Engineer: The chemical problem is a surface where leucines, alanines and a proline lie among glutamines and charged groups, so a binder must cover nonpolar patches without stranding their polar neighbours. The target is an HTH arsR-type domain-containing protein from Sulfuriferula, and the binder is an 81-residue minibinder.

Target sequence: MMDSSTLFTVLADTTRRQLLTHLLQHGESCVCELYATLDMSQPKVSRHLAILREAELVSTRRSGTWVHYRINPALPDWTQVTLAQMATAMALEASACGSDTNNACCAA

Starting binder: NIIKKIITKKKIKIVTSQIKINTNFIKMYEDGIKELEEGDEDGEYTEEEIEFDKAAFIKGKEKNTKRLARLKELLEELLNQ

In silico complex, binder last:
């Protein structure tokens, strides 16, 4: 069972939140898409994915020749809801940086 | 007024994101159920493990389907304001 301390410890890292947000927003994704989404080396991305998998937040399956990552379907409902809210917040933060300056959410 | 319109617009964005995410969860559960039903003899999983995972995926699909329906109702209400 996922405990809250483990979840929030994992979520403290921005890269891991970005990976989870991608999976929540786009669904199951090939590892190659995850590498392309982030501005960091493939070994660093793979290390973060391993941390997410060890925490049981994501699982893997093969689809043809490629490894695919998905949110772990065995997660408790409260965790799924928490992750969905986190991903929504992160998507809105990214969107707001391109918005009208009336809501100056992006400091220069 | 302008403040109310801004708040409604933000709520629409939030609900739209939640709809997208819940739709993806449902697809994940459906794909997982299908894969377990199409599973072949090469796997090292027992029949007990397969049935446990299948039951969990069905339950997850049911919860997300109910949540999605509520989110779509809320979106309709927000769009009609």
């Amino acid at each position: 069972m996922m405990d809250s301390s483990t979840l929030f410890t994992v979520l403290a890292d921005t890269t891991r939140r970005q990976l989870l947000t991608h999976l929540l927003q786009h669904g199951e994704s090939c590892v190659c898409e995850l590498y392309a989404t982030l501005d960091m080396s493939q070994p660093k991305v793979s290390r973060h994915l391993a941390i997410l998998r060890e925490a049981e937040l994501v699982s893997t399956r093969r689809s043809g020749t490629w490894v695919h990552y998905r949110i772990n379907p065995a997660l408790p409902d409260w965790t799924q809801v928490t992750l969905a809210q986190m991903a929504t917040a992160m998507a809105l933060e990214a969107s707001a940086c391109g918005s009208d300056t009336n809501n100056a959410c992006c400091a220069a | 007024n302008i403040i109310k319109k801004i708040i409604t617009k933000k709520k629409i964005k939030i609900v739209t994101s939640q709809i997208k995410i819940n739709t993806n969860f449902i697809k994940m559960y459906e794909d997982g159920i299908k894969e377990l039903e199409e599973g072949d003899e090469d796997g090292e999983y027992t029949e007990e493990e397969i049935e446990f995972d299948k039951a969990a995926f069905i339950k997850g699909k049911e919860k997300n389907t109910k949540r999605l329906a509520r989110l779509k109702e809320l979106l309709e209400e927000l769009l009609n304001q």

Analyst: The structures and effects on binding are computed, so they are plausible guesses rather than measurements. Each candidate carries mutations in the binder and is compared with the reference, the best design so far, initially the starting one.

Engineer: Tell me whether Asn24→Leu, in the binder's first helix, raises binding.

Analyst: It doesn't; predicted binding falls sharply. Asn24 hydrogen-bonds to the backbone of target Leu24 and Gln25, and the mutant has no reliable placement. Leucine is similar in size but cannot form those bonds, which probably explains the loss.

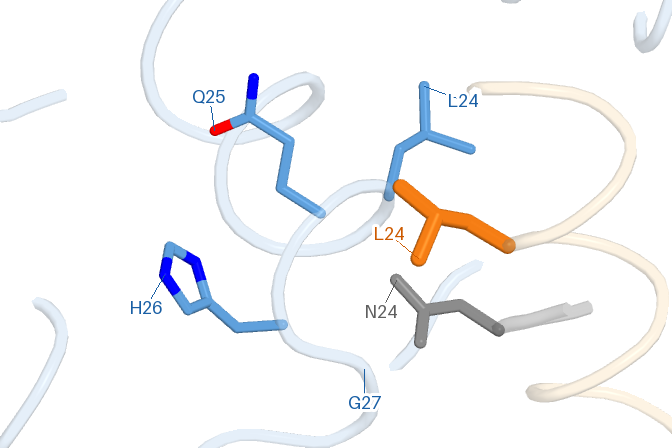
Asn24→Leu beside target Leu24, Gln25, His26 and Gly27, with the old side chain gray, the new one orange and the target's residues blue. Dashes in these pictures mark polar contacts in a single prediction; the text follows the consensus of the predictions, so the two can differ.

Engineer: What happens with Lys20→Ile and Met28→Ala?

Analyst: Binding is predicted to weaken, and the pose becomes uncertain. Lys20 only grazes target Gln25 and His26, whereas Met28 rests on target Ile71 and Pro73. Shortening it may sacrifice packing, but the two mutations cannot be separated here.

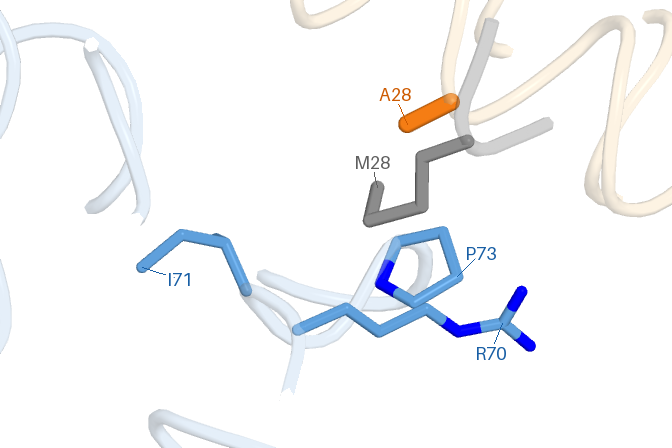
Met28→Ala near target Arg70, Ile71 and Pro73.

Engineer: Is the candidate with Ile21→Phe and Met28→Tyr worse than the reference?

Analyst: Yes, far worse in the prediction. Ile21 sits against target Leu24 and Ala84, and Met28 against target Ile71 and Pro73. No convincing complex forms, perhaps because one or both rings crowd the interface.

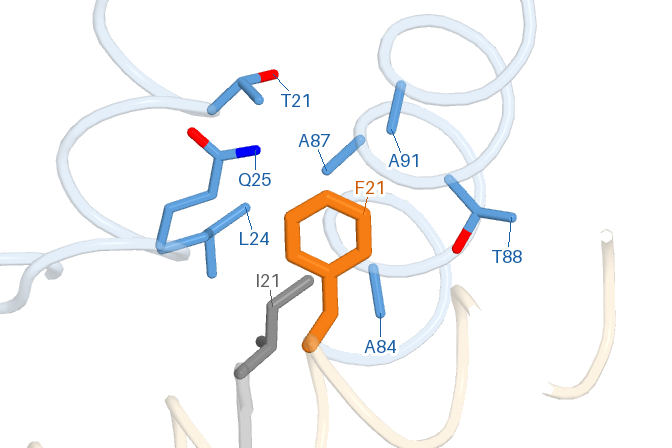
Ile21→Phe near target Leu24, Gln25, Ala84 and Thr88.

Engineer: Do Phe25→His and Tyr29→Trp raise binding?

Analyst: No, they are expected to lower it greatly, leaving no clear pose. Phe25 packs against target Leu24, Ile71 and Gln80, while Tyr29 covers target Pro73 and hydrogen-bonds to its backbone and to Gln80. Histidine may be too polar for its patch, or tryptophan too bulky for its own.

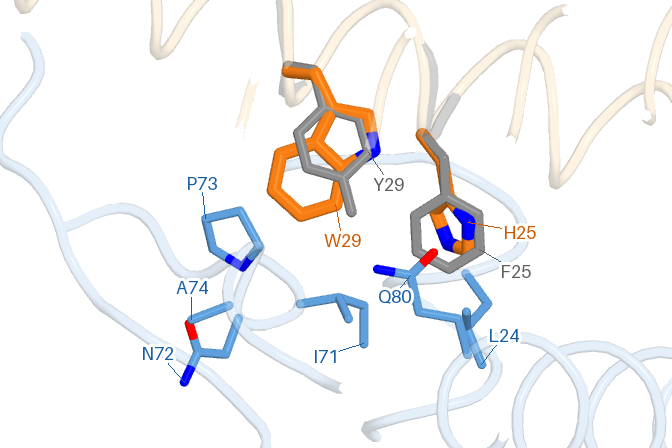
Phe25→His and Tyr29→Trp overlaid on the reference pose, near target Leu24, Ile71, Pro73 and Gln80.

Engineer: What if we go with Ser17→Asp and Phe25→Tyr?

Analyst: Modelled binding gets much weaker, with no dependable placement. Ser17 touches and hydrogen-bonds to target Thr88, where aspartate would bring a charge. Tyrosine adds a hydroxyl near target Leu24 and Ile71. Either group could be costly to bury.

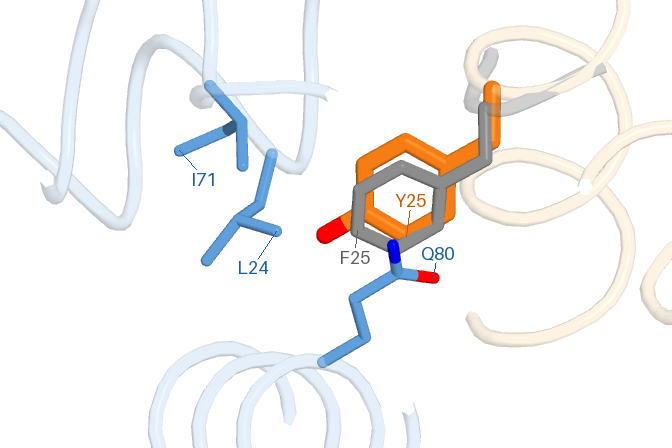
Phe25→Tyr overlaid on the reference pose, near target Leu24, Ile71 and Gln80.

Engineer: Does the pair Ile21→Thr and Phe57→Met fare worse than the reference?

Analyst: Yes, by a wide computed margin, and its position is unresolved. Threonine offers target Leu24 and Ala84 less nonpolar surface than isoleucine. Phe57, in the binder's second helix, lies on target Pro73, and methionine trades that ring for a flexible chain. Both could loosen the packing.

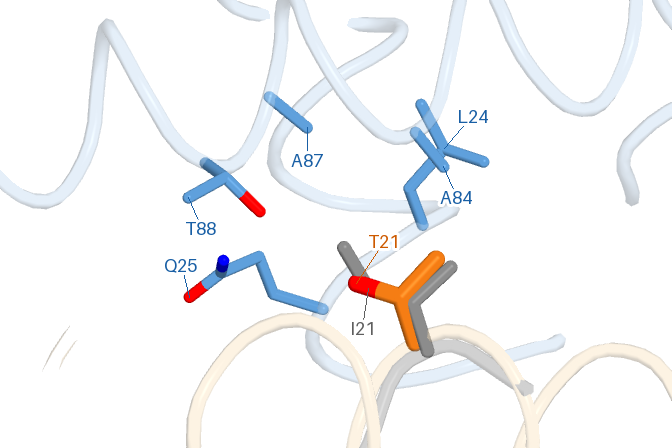
Ile21→Thr overlaid on the reference pose, near target Leu24, Ala84 and Thr88.

Engineer: Say whether Gln18→Lys, Phe25→Trp and Arg67→Val help.

Analyst: They don't; predicted binding drops steeply and no trustworthy pose remains. Gln18 hydrogen-bonds to target Gln85, Thr88 and the Ala84 backbone, and Arg67 forms a salt bridge with target Asp77. Lysine cannot accept hydrogen bonds, valine has no charge, and tryptophan may overfill Phe25's space, so there are several suspects.

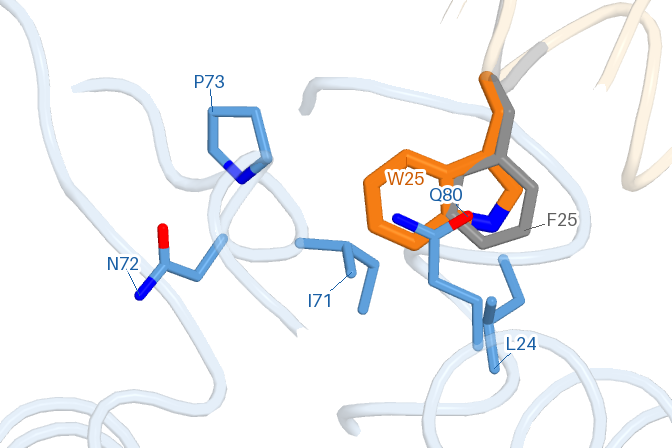
Phe25→Trp overlaid on the reference pose, near target Leu24, Ile71, Pro73 and Gln80.

Engineer: What becomes of binding with Lys13→Arg and Lys20→Pro?

Analyst: It is predicted to get far weaker, without a settled pose. Lys13 leans on target Leu92, and arginine keeps its long chain and charge. Lys20 hardly meets the target, but proline in mid-helix breaks backbone hydrogen bonding, making it the likelier cause.

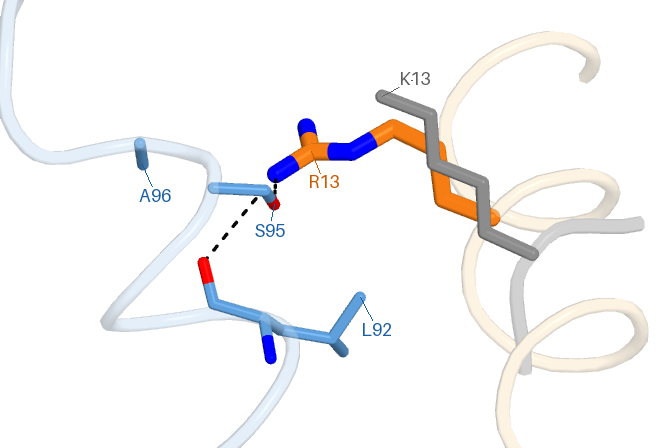
Lys13→Arg near target Leu92, Ser95 and Ala96.

Engineer: Is the combination of Lys13→Phe, Met28→Ala and Lys63→Arg worse than the reference?

Analyst: No, it is predicted to be better and becomes the reference. Phe13 extends the contact from target Leu92 to Ala91, and Arg63, in the second helix, adds a salt bridge with target Asp77 where lysine only packed. Binder Phe57 also reaches target Ala74, though binder Gln18 loses its bond to target Gln85. Ala28 just brushes target Pro73, so methionine's packing is dispensable in this setting. No single mutation can take the credit.

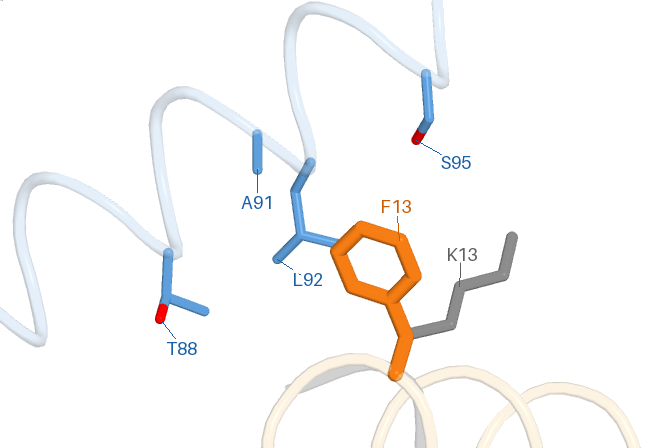
Lys13→Phe near target Thr88, Ala91, Leu92 and Ser95.

Engineer: Do Phe25→Val, Glu35→Ser and Arg63→Ser raise binding?

Analyst: No, the model has it falling heavily, with no credible complex. Valine probably leaves a gap against target Leu24 and Ile71. The serines also remove the charges for salt bridges, from Glu35 to target Arg61 and Arg70 and from Arg63 to target Asp77.

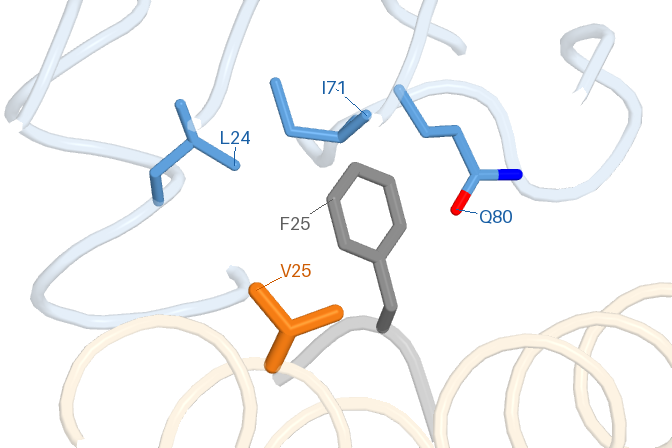
Phe25→Val near target Leu24, Ile71 and Gln80.

Engineer: What follows from Lys20→Leu and Asn24→Met?

Analyst: Much weaker predicted binding and an uncertain placement. In the reference, Lys20 rests on target Gln25, while Asn24 bonds to the target's Leu24 backbone and touches Gly27. Methionine, like leucine earlier, cannot replace that bond, which suggests position 24 needs a polar group.

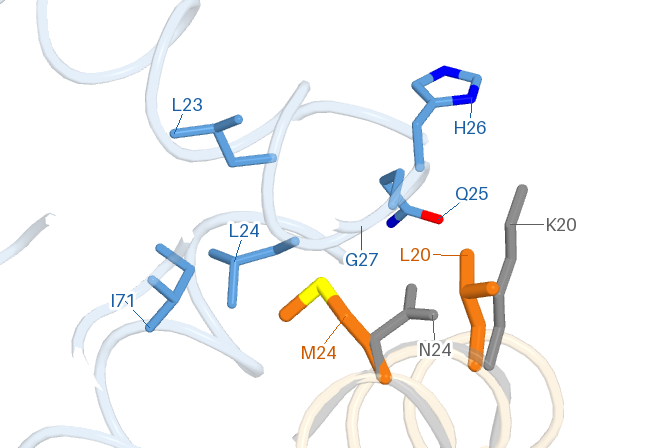
Asn24→Met and Lys20→Leu overlaid on the reference pose, near target Leu24, Gln25, His26 and Gly27.

Engineer: Is a candidate with Phe25→His, Tyr29→Trp and Lys66→Glu worse than the reference?

Analyst: Yes, it is modelled as far worse, with no firm pose. Lys66 has no lasting contact with the target. The other two mutations again alter the rings facing target Leu24, Ile71, Pro73 and Gln80, so I suspect that pair, without knowing which member matters more.

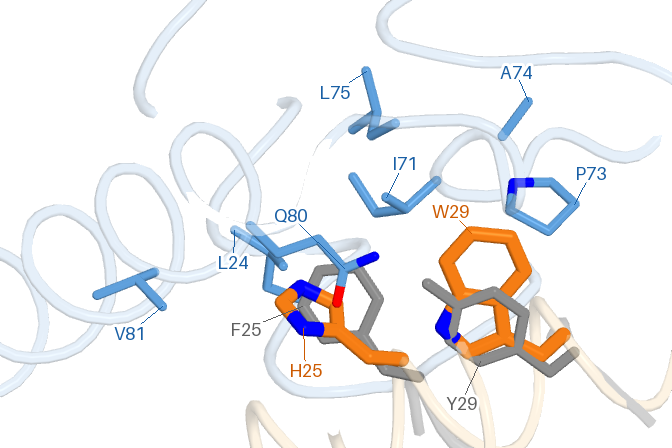
Phe25→His and Tyr29→Trp overlaid on the reference pose, near target Leu24, Ile71, Pro73 and Gln80.

Engineer: Tell me whether Phe57→Tyr raises binding.

Analyst: It does in the prediction, and this is the new reference. Both rings lie against Pro73 and Ala74 in a target loop. The hydroxyl makes no new hydrogen bond to the target, so the contacts leave the gain unexplained.

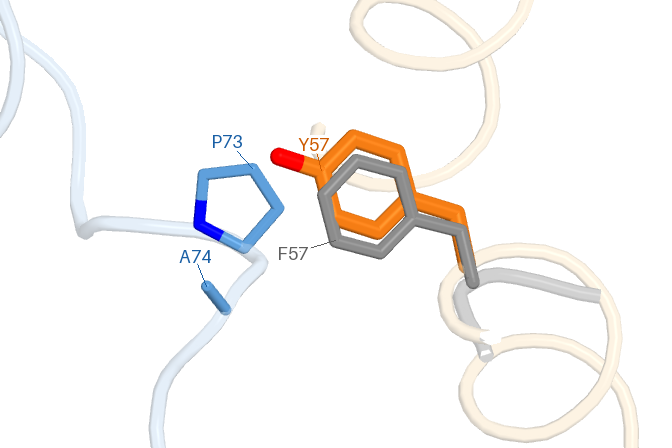
Phe57→Tyr beside target Pro73 and Ala74.

Engineer: What happens with Phe13→Trp, Gln18→Asn and Arg67→Asn?

Analyst: Expected binding gets far weaker, and the placement is doubtful. Tryptophan may fit poorly where Phe13 meets target Ala91, Leu92 and Ser95. Asn18 may be too short for glutamine's bonds to target Thr88 and the Ala84 backbone, and neutral Asn67 cannot keep the salt bridge with target Asp77.

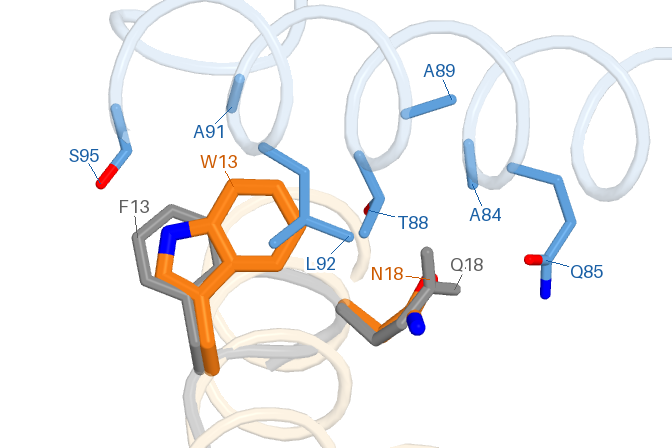
Phe13→Trp and Gln18→Asn overlaid on the reference pose, near target Ala84, Thr88, Ala91 and Leu92.

Engineer: Does the candidate with Gly32→Glu and Asp40→Lys bind worse than the reference?

Analyst: No, it is predicted to bind better, and both mutations carry forward. Gly32 scarcely reaches target Arg70, whereas Glu32 forms a salt bridge with it and packs against it and target Pro73. Glutamate also suits a helix better than glycine. The gain comes despite binder Glu35 losing its bridge to that arginine and binder Tyr57 losing its loop contacts. Position 40 stays clear of the target, so Glu32 is the likelier contributor, though it isn't isolated.

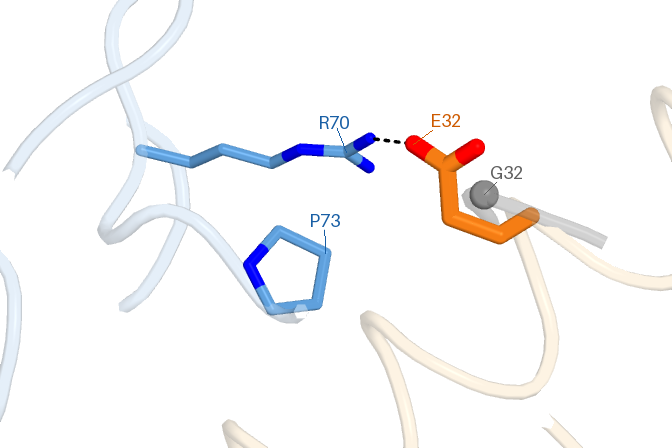
Gly32→Glu beside target Arg70 and Pro73.

Engineer: Do Ser17→Thr and Tyr29→Lys raise binding?

Analyst: They do, as modelled, giving a new reference. Thr17 still packs against target Thr88 but lacks serine's hydrogen bonds to it and to target Gln25. Lys29 keeps the bond to target Gln80 while giving up tyrosine's contacts with Pro73. Elsewhere, binder Ala28 meets target Arg70, binder Tyr57 regains target Pro73 and Ala74, and binder Asp31 is no longer close to the like-charged target Glu28. The benefit may come from these indirect shifts.

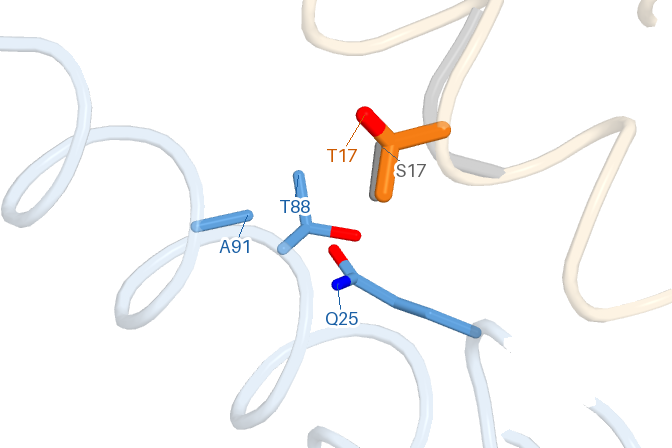
Ser17→Thr near target Gln25, Thr88 and Ala91.

Engineer: What happens if we go with Phe13→Lys and Lys20→Ile?

Analyst: Predicted binding is roughly unchanged, so the reference stays. Lys13 keeps target Ala91 and Leu92 but not Ser95, Ile20 rests on target Gln25 as lysine does, and binder Lys29 picks up target Pro73. Lysine's hydrocarbon stretch may do much of the ring's job, unless the mutations offset each other.

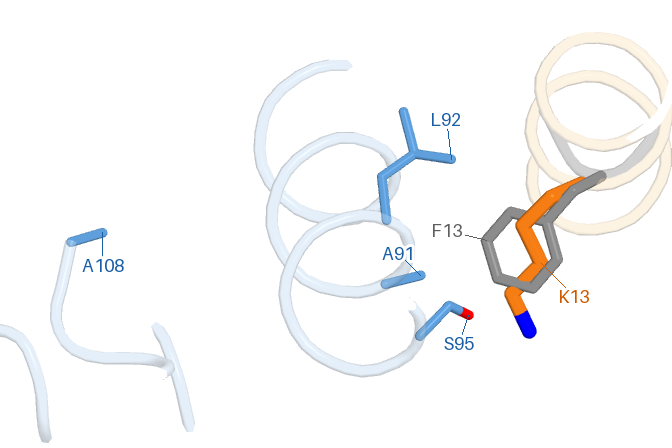
Phe13→Lys near target Ala91, Leu92 and Ser95.

Engineer: Is the Thr17→Val candidate worse than the reference?

Analyst: No, they are comparable in the prediction, and threonine stays. Valine keeps the packing on target Thr88 and adds Ala91, while binder Gln18 loses its packing on target Ala84. The two side chains have similar shapes, so the hydroxyl appears unnecessary.

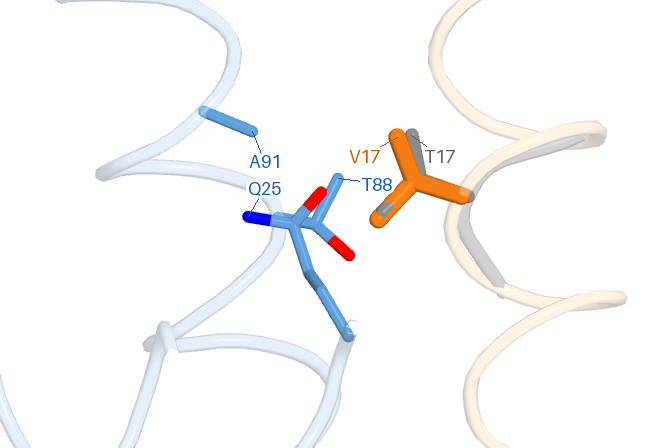
Thr17→Val near target Gln25, Thr88 and Ala91.

Engineer: Which design is best overall?

Analyst: The one carrying Lys13→Phe, Ser17→Thr, Met28→Ala, Tyr29→Lys, Gly32→Glu, Asp40→Lys, Phe57→Tyr and Lys63→Arg. It is predicted to bind far better than the start, with a confidently modelled interface.

Final binder: NIIKKIITKKKIFIVTTQIKINTNFIKAKEDEIKELEEGKEDGEYTEEEIEFDKAAYIKGKERNTKRLARLKELLEELLNQ

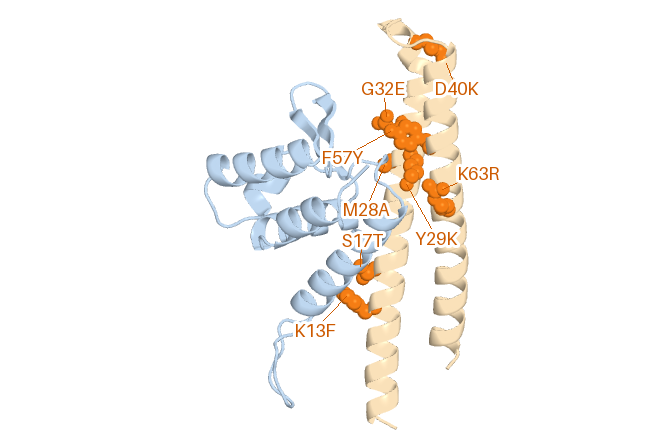
The whole final complex, with the target pale blue, the binder pale orange and the side chains that differ from the start as orange spheres.

Engineer: So what does this target want from a binder?

Analyst: The predictions favor a nonpolar centre on the binder's first helix, with Ile21 and Phe25 covering target Leu24, Ile71 and Ala84. Every replacement of those two fares badly, though always alongside other mutations. Beside them, the models favor amides that reach the target's backbone: Asn24, which has the clearest evidence, and Gln18. Binder Lys29 and Asn64 supply hydrogen bonds to target Gln80.

Around that centre, they favor complementary charges, with binder Asp31, Glu32 and Glu35 facing target Arg61 and Arg70, and binder Arg63 and Arg67 by target Asp77. Tyrosine is preferred to phenylalanine at binder position 57. There is latitude at position 13 for phenylalanine or lysine, at 17 for threonine or valine, and at 20 for lysine or isoleucine. The predictions argue against a nonpolar residue at 24 and, less directly, against resizing or adding polarity at 21 and 25, stripping the salt bridges, or putting proline in the first helix.